A nanobody against a YtpR family tRNA-binding protein

The starting design is a 118-residue nanobody that sets all three CDRs against a YtpR family tRNA-binding protein, or possibly one domain of it, from an unclassified Spiroplasma. Every structure and binding effect here comes from computation, not measurement.

Target: MGCSLLFGVQSFPFNINQQPQFIVGKILERKKHPNSDKLNICQVDIGLSTEQIICGADNCDIGQLVVVARVGAIMPSCLKIVPSELRGIISNGMLCSERELGLPITIIGKKIMLLSKQQYHLGNSFWKEYYNGQN

Starting design: QVQLVQSGGGLVQAGGSLRLSCAASVRLGSRYFMGWYRQAPGKQRELVADISAGGIANYADSGKGRFTISRDNAKNTVYLQMNRLKPEDTAVYYCHAERVGNYGEEAWGQGTQVTVSS

In silico complex, binder last:
């Protein structure tokens, strides 16, 4: 079973219910990483819990709605998200860019995808809300 | 510590084709995008295409439909097949590898000149 069967856009109706590990989150706190000029330590509300997630994007600002790949998620790149240590600090997930989600790229650079509060709701499945917003 | 070694490039007539290759010094696995950027004289470096280990490719509009990126994970190598080349494609092409997750870990190849004559 290949990775594309889990994340394939061509199998959208089947795969959307099998991607519950992509959650709409909200950045509650952001601190500079003590051991990196490029990384931030974010505390991210995912509805039922808060997760610490390291992010090096330019736009990971407090209050933003973001796409969280939780531990156990399988990215379109086939990367499995596991707890990881980044320069001495644990990251329990990943904040996703359009590129990492396999979506059309609308913003160039080191940017994560930011979500509109009119379409997306904290703690909900990102993929379900993304496809519900498509006409 | 990741070193990217490019090959290919050169001079070609408009309408022609070239294939660029780039090999990584170490196994990159699924944690890295690999891809190609280009820079024409006086212009900013721009993305041409990238590809994940799972085969998900993204293309800039300038080469969409003419360029094909592919990746051989066993050889740690990425390829760019460029067809129907135009003089506007003339640039230095740079191989790029970037760790997934916006962690700032990236590497660049040495650059390969592609010149398309009319």
């Amino acid at each position: 079973m290949g990775c594309s069967l889990l994340f394939g856009v061509q199998s959208f109706p089947f795969n959307i219910n099998q991607q519950p590990q992509f959650i709409v989150g909200k950045i509650l706190e952001r601190k500079k990483h003590p051991n990196s000029d490029k990384l931030n330590i974010c505390q991210v509300d995912i509805g039922l819990s808060t997760e610490q997630i390291i992010c090096g994007a330019d736009n990971c600002d407090i209050g933003q709605l973001v796409v969280v790949a939780r531990v156990g998620a399988i990215m379109p790149s086939c990367l499995k998200i596991v707890p990881s240590e980044l320069r001495g600090i644990i990251s329990n997930g990943m904040l996703c860019s359009e590129r990492e989600l396999g979506l059309p790229i609308t913003i160039i650079g080191k940017k994560i995808m930011l979500l509109s509060k009119q379409q997306y709701h904290l703690g909900n499945s990102f993929w379900k809300e993304y496809y519900n917003g498509q006409n | 510590q990741v070193q990217l070694v490019q090959s290919g490039g050169g001079l070609v007539q408009a309408g022609g084709s070239l294939r660029l290759s780039c090999a990584a010094s170490v196994r990159l696995g699924s944690r890295y995008f690999m891809g190609w950027y280009r820079q024409a004289p006086g212009k900013q470096r721009e993305l041409v295409a990238d590809i994940s280990a799972g085969g998900i490719a993204n293309y800039a509009d300038s080469g969409k439909g003419r360029f094909t990126i592919s990746r051989d994970n066993a050889k740690n190598t990425v390829y760019l097949q460029m067809n129907r080349l135009k003089p506007e494609d003339t640039a230095v092409y740079y191989c790029h590898a970037e760790r997934v997750g916006n962690y700032g870990e990236e590497a660049w190849g040495q650059g390969t000149q592609v010149t398309v004559s009319s």

Numbering is sequential along each chain, without an antibody scheme. In CDR1, S30 touches target L79, and F33 lies against the target's helical R99 and E100. In CDR2, D50 forms a salt bridge with R99, S52 and G54 meet target S77, and I56 and N58 touch target P76 and I105, respectively. CDR3 pairs E98 with R99 and stretches across target L79, M94, E100, G56, A57, L39 and L86. All substitutions are in the binder.

What does D50→I/G101→K do to the starting design?

Prediction: It binds far worse, and no reliable placement on the target emerges. Isoleucine cannot make D50's salt bridge with target R99, and lysine adds bulk where glycine's backbone hydrogen-bonds to target E100. Either could be responsible.

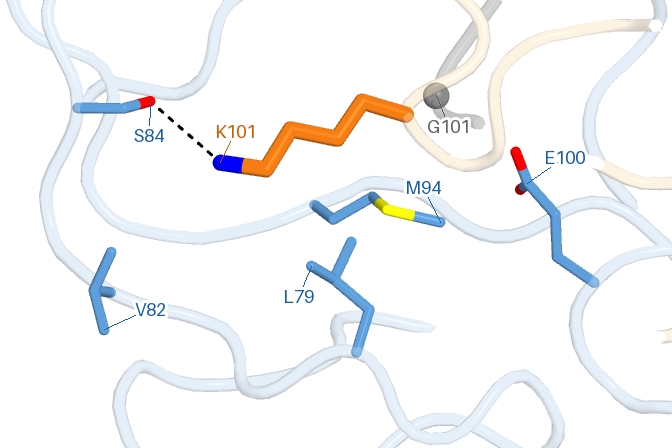
G101→K near target M94 and E100, with the old side chain gray, the new one orange and target residues blue. Only one of the repeated predictions is pictured each time, with dashes for its possible hydrogen bonds; a bond that most other predictions lack is treated as absent in the text.

How does N102→E fare in CDR3?

Prediction: This is a much poorer predicted binder, with an uncertain bound position. N102 touches target G56 and A57 and shares a backbone hydrogen bond with G56. Glutamate brings a negative charge near target E100, so repulsion is a plausible cause.

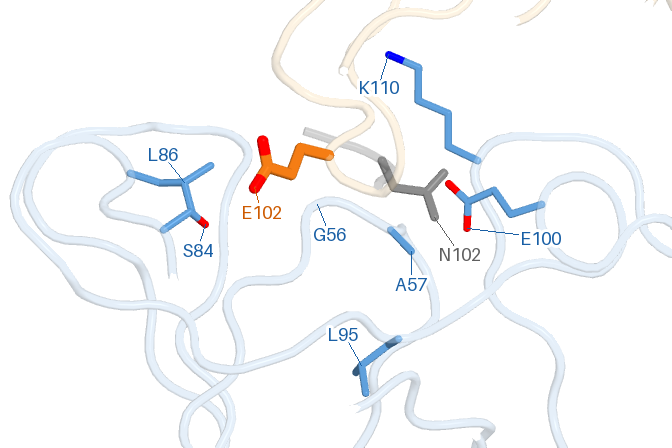
N102→E with target G56, A57, E100 and K110.

What about N102→I at the same position?

Prediction: The design is predicted to bind better and becomes the running best. Isoleucine keeps the backbone bond to target G56 and the contact with A57, and also reaches target K110. It probably adds packing without the cost of a charge.

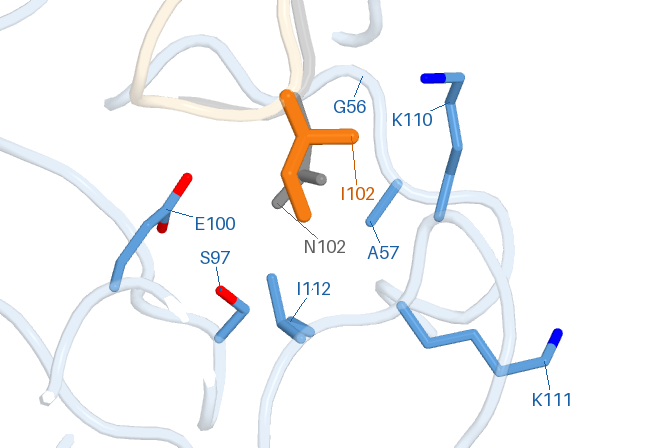
N102→I with target G56, A57 and K110.

What happens in CDR2 with S52→D?

Prediction: The substitution is predicted to destabilize the complex greatly, leaving no dependable pose. S52 rests against target S77. Aspartate is larger and charged, but that single contact does not explain the loss.

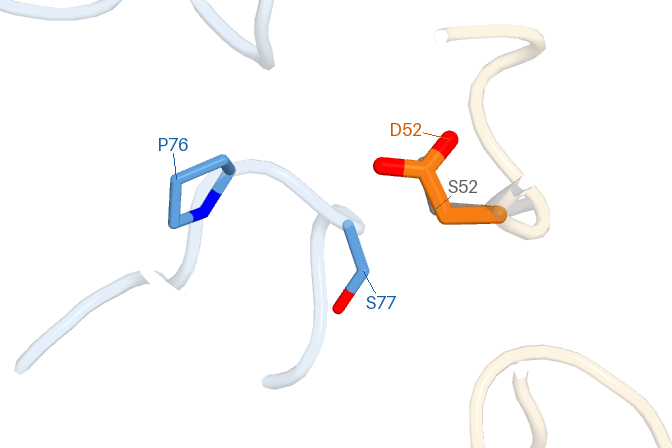
S52→D beside target P76 and S77.

Does the extra carbon of V100→I matter?

Prediction: It makes a better predicted binder, the new running best. Valine touches target L79, M94 and E100, while isoleucine touches only the last two. It may fit the greasy M94 more snugly, though the contacts alone do not account for the gain.

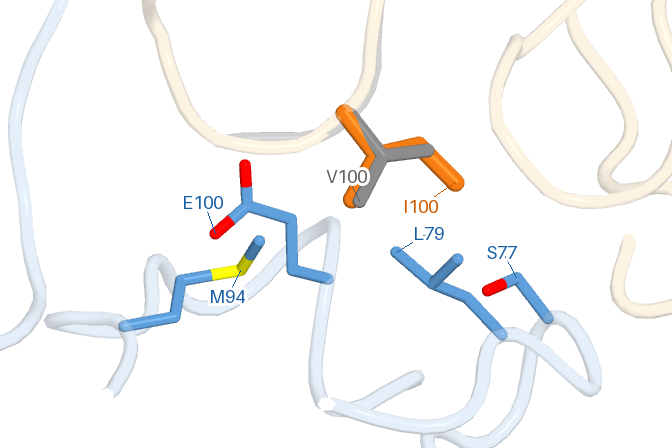
V100→I among target L79, M94 and E100.

What follows from S52→D/G54→A?

Prediction: The pair is predicted to stabilize the complex and is carried forward. Both residues touch target S77, although position 54 gives up its backbone hydrogen bond there. Elsewhere, binder E98 gains a salt bridge with target K110, and binder I100 now reaches L79. Aspartate 52 fared badly before, so context evidently matters, but both A54 and I100 are new since then and neither can be singled out.

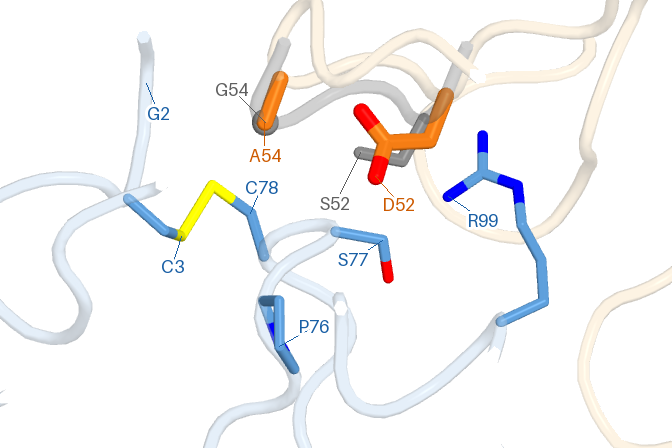
S52→D/G54→A near target P76, S77 and C78.

How does the complex respond to I51→L/I56→T?

Prediction: Binding is predicted to be far worse, with no trustworthy arrangement of the partners. Binder I51 only grazes target R99, whereas I56 lies against target P76 and by now hydrogen-bonds to R99 through its backbone. The smaller, polar threonine may cover the proline poorly, though leucine could also disturb CDR2.

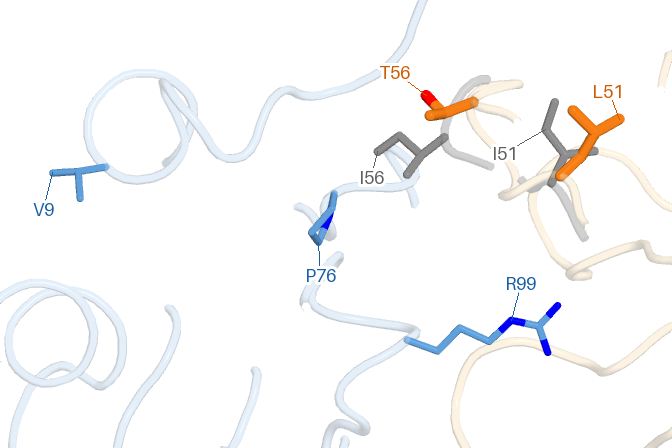
I51→L/I56→T with target P76 and R99.

Where does D50→E/G101→S leave the design?

Prediction: It is a far poorer predicted binder, and its docking is unresolved. Glutamate keeps the charge that pairs with target R99 but carries it farther out. Serine adds a side chain where glycine's backbone meets target E100. Either the salt bridge needs an exact reach or CDR3 needs glycine, and perhaps both hold.

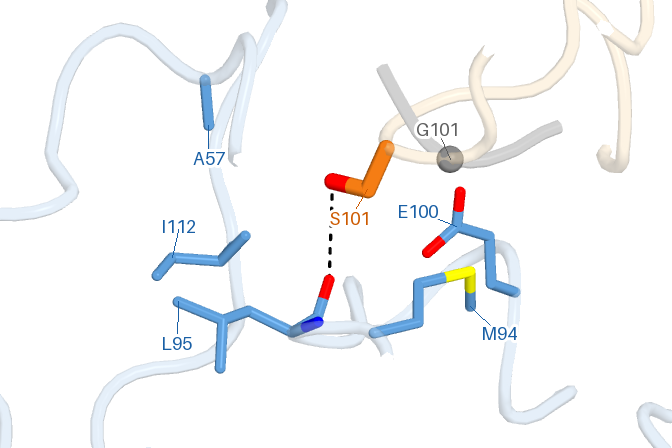
G101→S near target A57, M94 and E100.

What is the effect of F33→L in CDR1?

Prediction: The predicted complex is much less stable, and the nanobody finds no convincing seat. F33 lies across target R99 and E100. Leucine is also hydrophobic but has no flat aromatic face, which may be what suits the arginine.

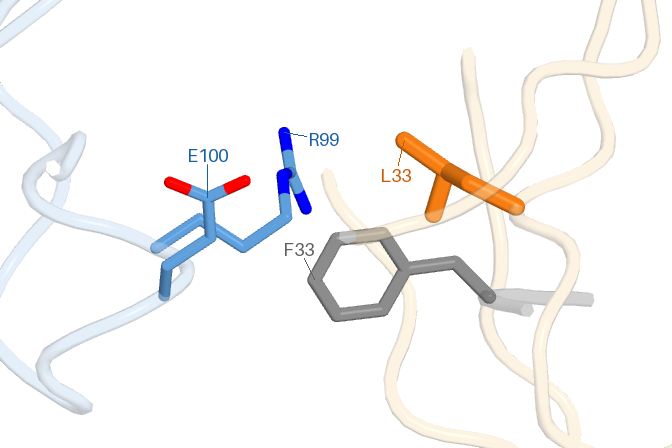
F33→L beside target R99 and E100.

And A54→L/G101→N?

Prediction: This design is predicted to bind far worse, without a reliable pose. Leucine may crowd target S77 where alanine fits, while asparagine may strain the backbone that bonds to target E100. Their effects cannot be separated.

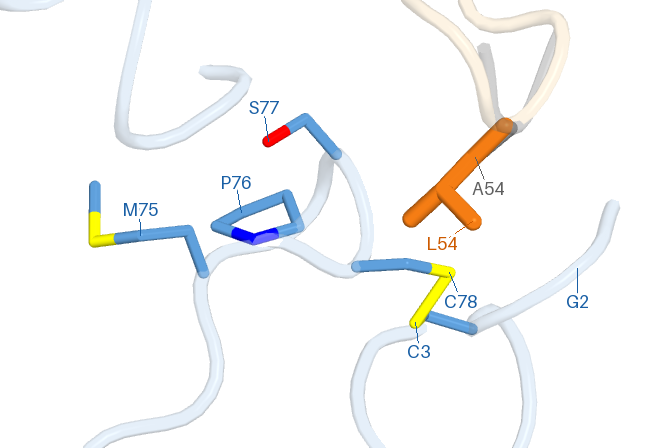
A54→L, laid onto the earlier design's pose, near target P76, S77 and C78.

What comes of Y103→G?

Prediction: The substitution is predicted to destabilize the complex severely. Tyrosine rests on target L39 and L86, whereas glycine merely brushes target L39 and G56. Removing the ring probably leaves this hydrophobic patch uncovered.

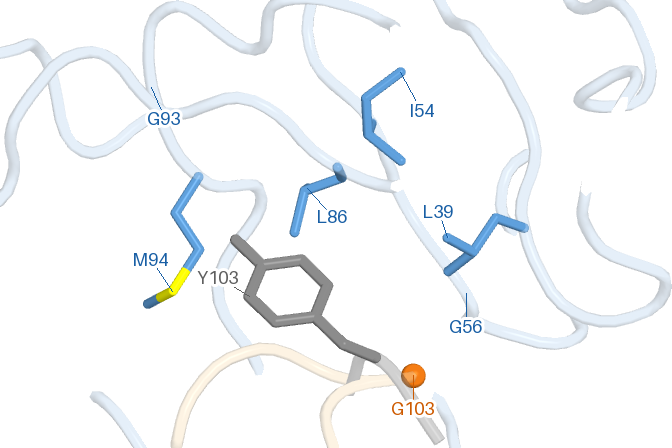
Y103→G with target L39, G56 and L86.

How does A53→Y/I102→Q compare?

Prediction: It is a better predicted binder and takes over as the running best. Alanine 53 hardly reaches target S77, while tyrosine settles against target C78. Glutamine 102 keeps the contact with target A57 and hydrogen-bonds to target E100, but loses isoleucine's backbone bond to G56 and its contacts with G56, K110 and K111. A neutral amide can donate a hydrogen bond to E100 where glutamate would be repelled. Either substitution, or both, may supply the gain.

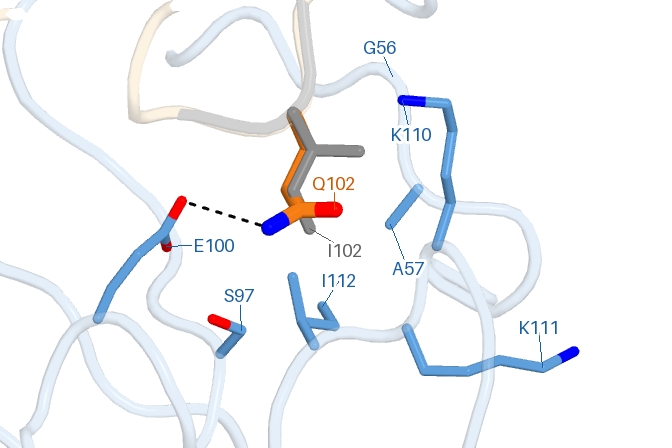
I102→Q with target G56, A57, E100 and K110.

What does G101→P/Y103→G do to CDR3?

Prediction: The result is a far poorer predicted binder whose position is uncertain. Proline stiffens the backbone that bonds to target E100 and has no amide hydrogen to donate. Losing the tyrosine over target L39 and L86 is already costly alone, so proline's share is unknown.

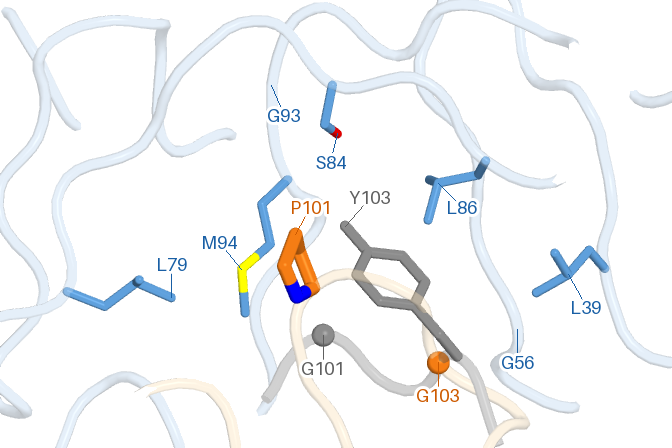
G101→P/Y103→G near target L39, L86 and M94.

What should we expect from D50→G/D52→P?

Prediction: The pair is predicted to destabilize the complex greatly, and no credible pose remains. Glycine removes the carboxylate that pairs with target R99, and proline may bend CDR2 where D52 meets target S77. Again the two effects are entangled.

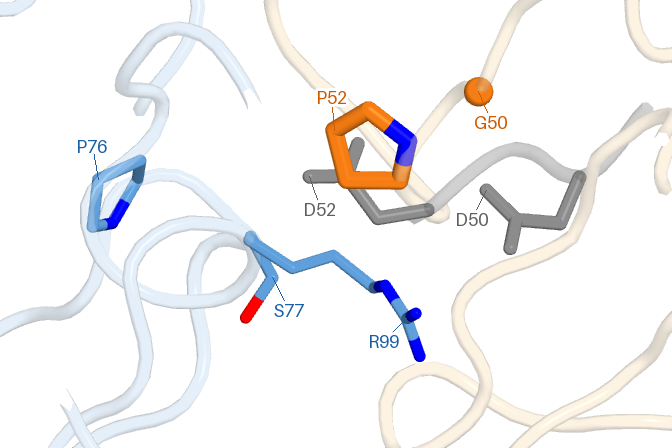
D50→G/D52→P with target P76, S77 and R99.

How does S30→K play out?

Prediction: The design is predicted to bind about as well as the running best, which stays in place. Serine and lysine both touch target C78 and L79. Lysine's charge finds no partner and may simply face the solvent.

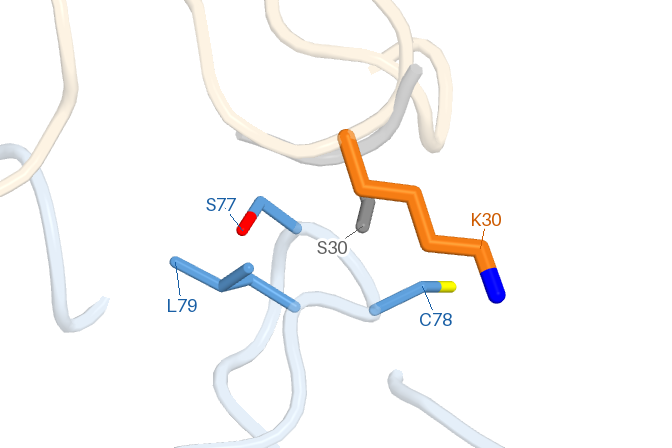
S30→K beside target S77, C78 and L79.

What does D50→Y do on its own?

Prediction: It makes a much poorer predicted binder. Tyrosine touches target R99 and I105 but cannot form the salt bridge. Binder E98 picks up a salt bridge with R99, and Q102 a hydrogen bond to target S97. However, binder I56 loses its hold on P76 and R99, and N58 loses its contact with R99. The inference is that aspartate both pairs with the arginine and lets CDR2 sit properly.

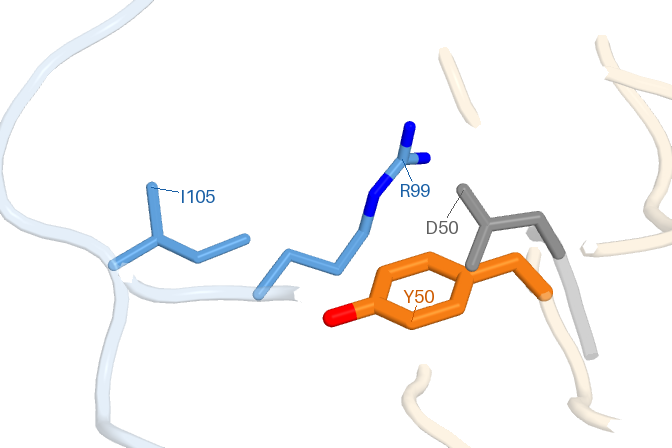
D50→Y with target R99 and I105.

The best design overall carries S52→D/A53→Y/G54→A/V100→I/N102→Q. It is predicted to bind far better than the starting design, and its interface is modelled with confidence.

Final design: QVQLVQSGGGLVQAGGSLRLSCAASVRLGSRYFMGWYRQAPGKQRELVADIDYAGIANYADSGKGRFTISRDNAKNTVYLQMNRLKPEDTAVYYCHAERIGQYGEEAWGQGTQVTVSS

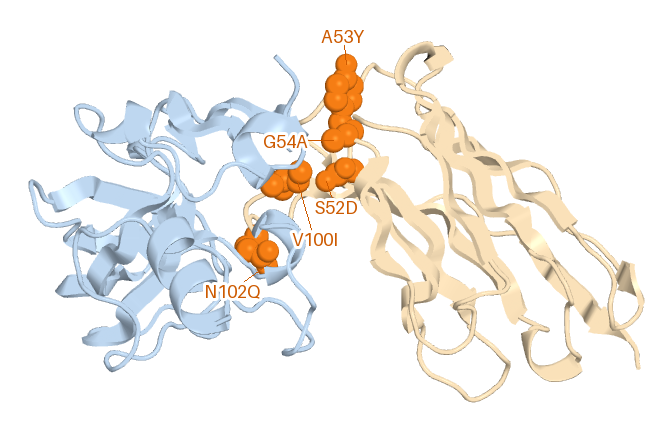
The whole final complex, with the target pale blue, the binder pale orange and side chains that differ from the start as orange spheres.

The predictions favor a binder that grips the target's R99 and E100, with an aromatic ring at binder position 33, aspartate at 50 and glycine at 101. Every design that replaces one of these fares far worse, although G101 is never changed alone. They also favor hydrophobic cover: Y103 over target L39 and L86, I100 against L79 and M94, and, less certainly, I56 against P76.

Along target S77 and C78, the favored combination is binder D52, Y53 and A54, whose separate contributions are unknown. Position 102 does well with a neutral side chain, either isoleucine or, alongside Y53, glutamine, while position 30 accepts serine or lysine. The predictions argue against an acid at 102, the loss of the ring at 33 or 103, and assuming that D52 will work outside the setting in which it succeeds.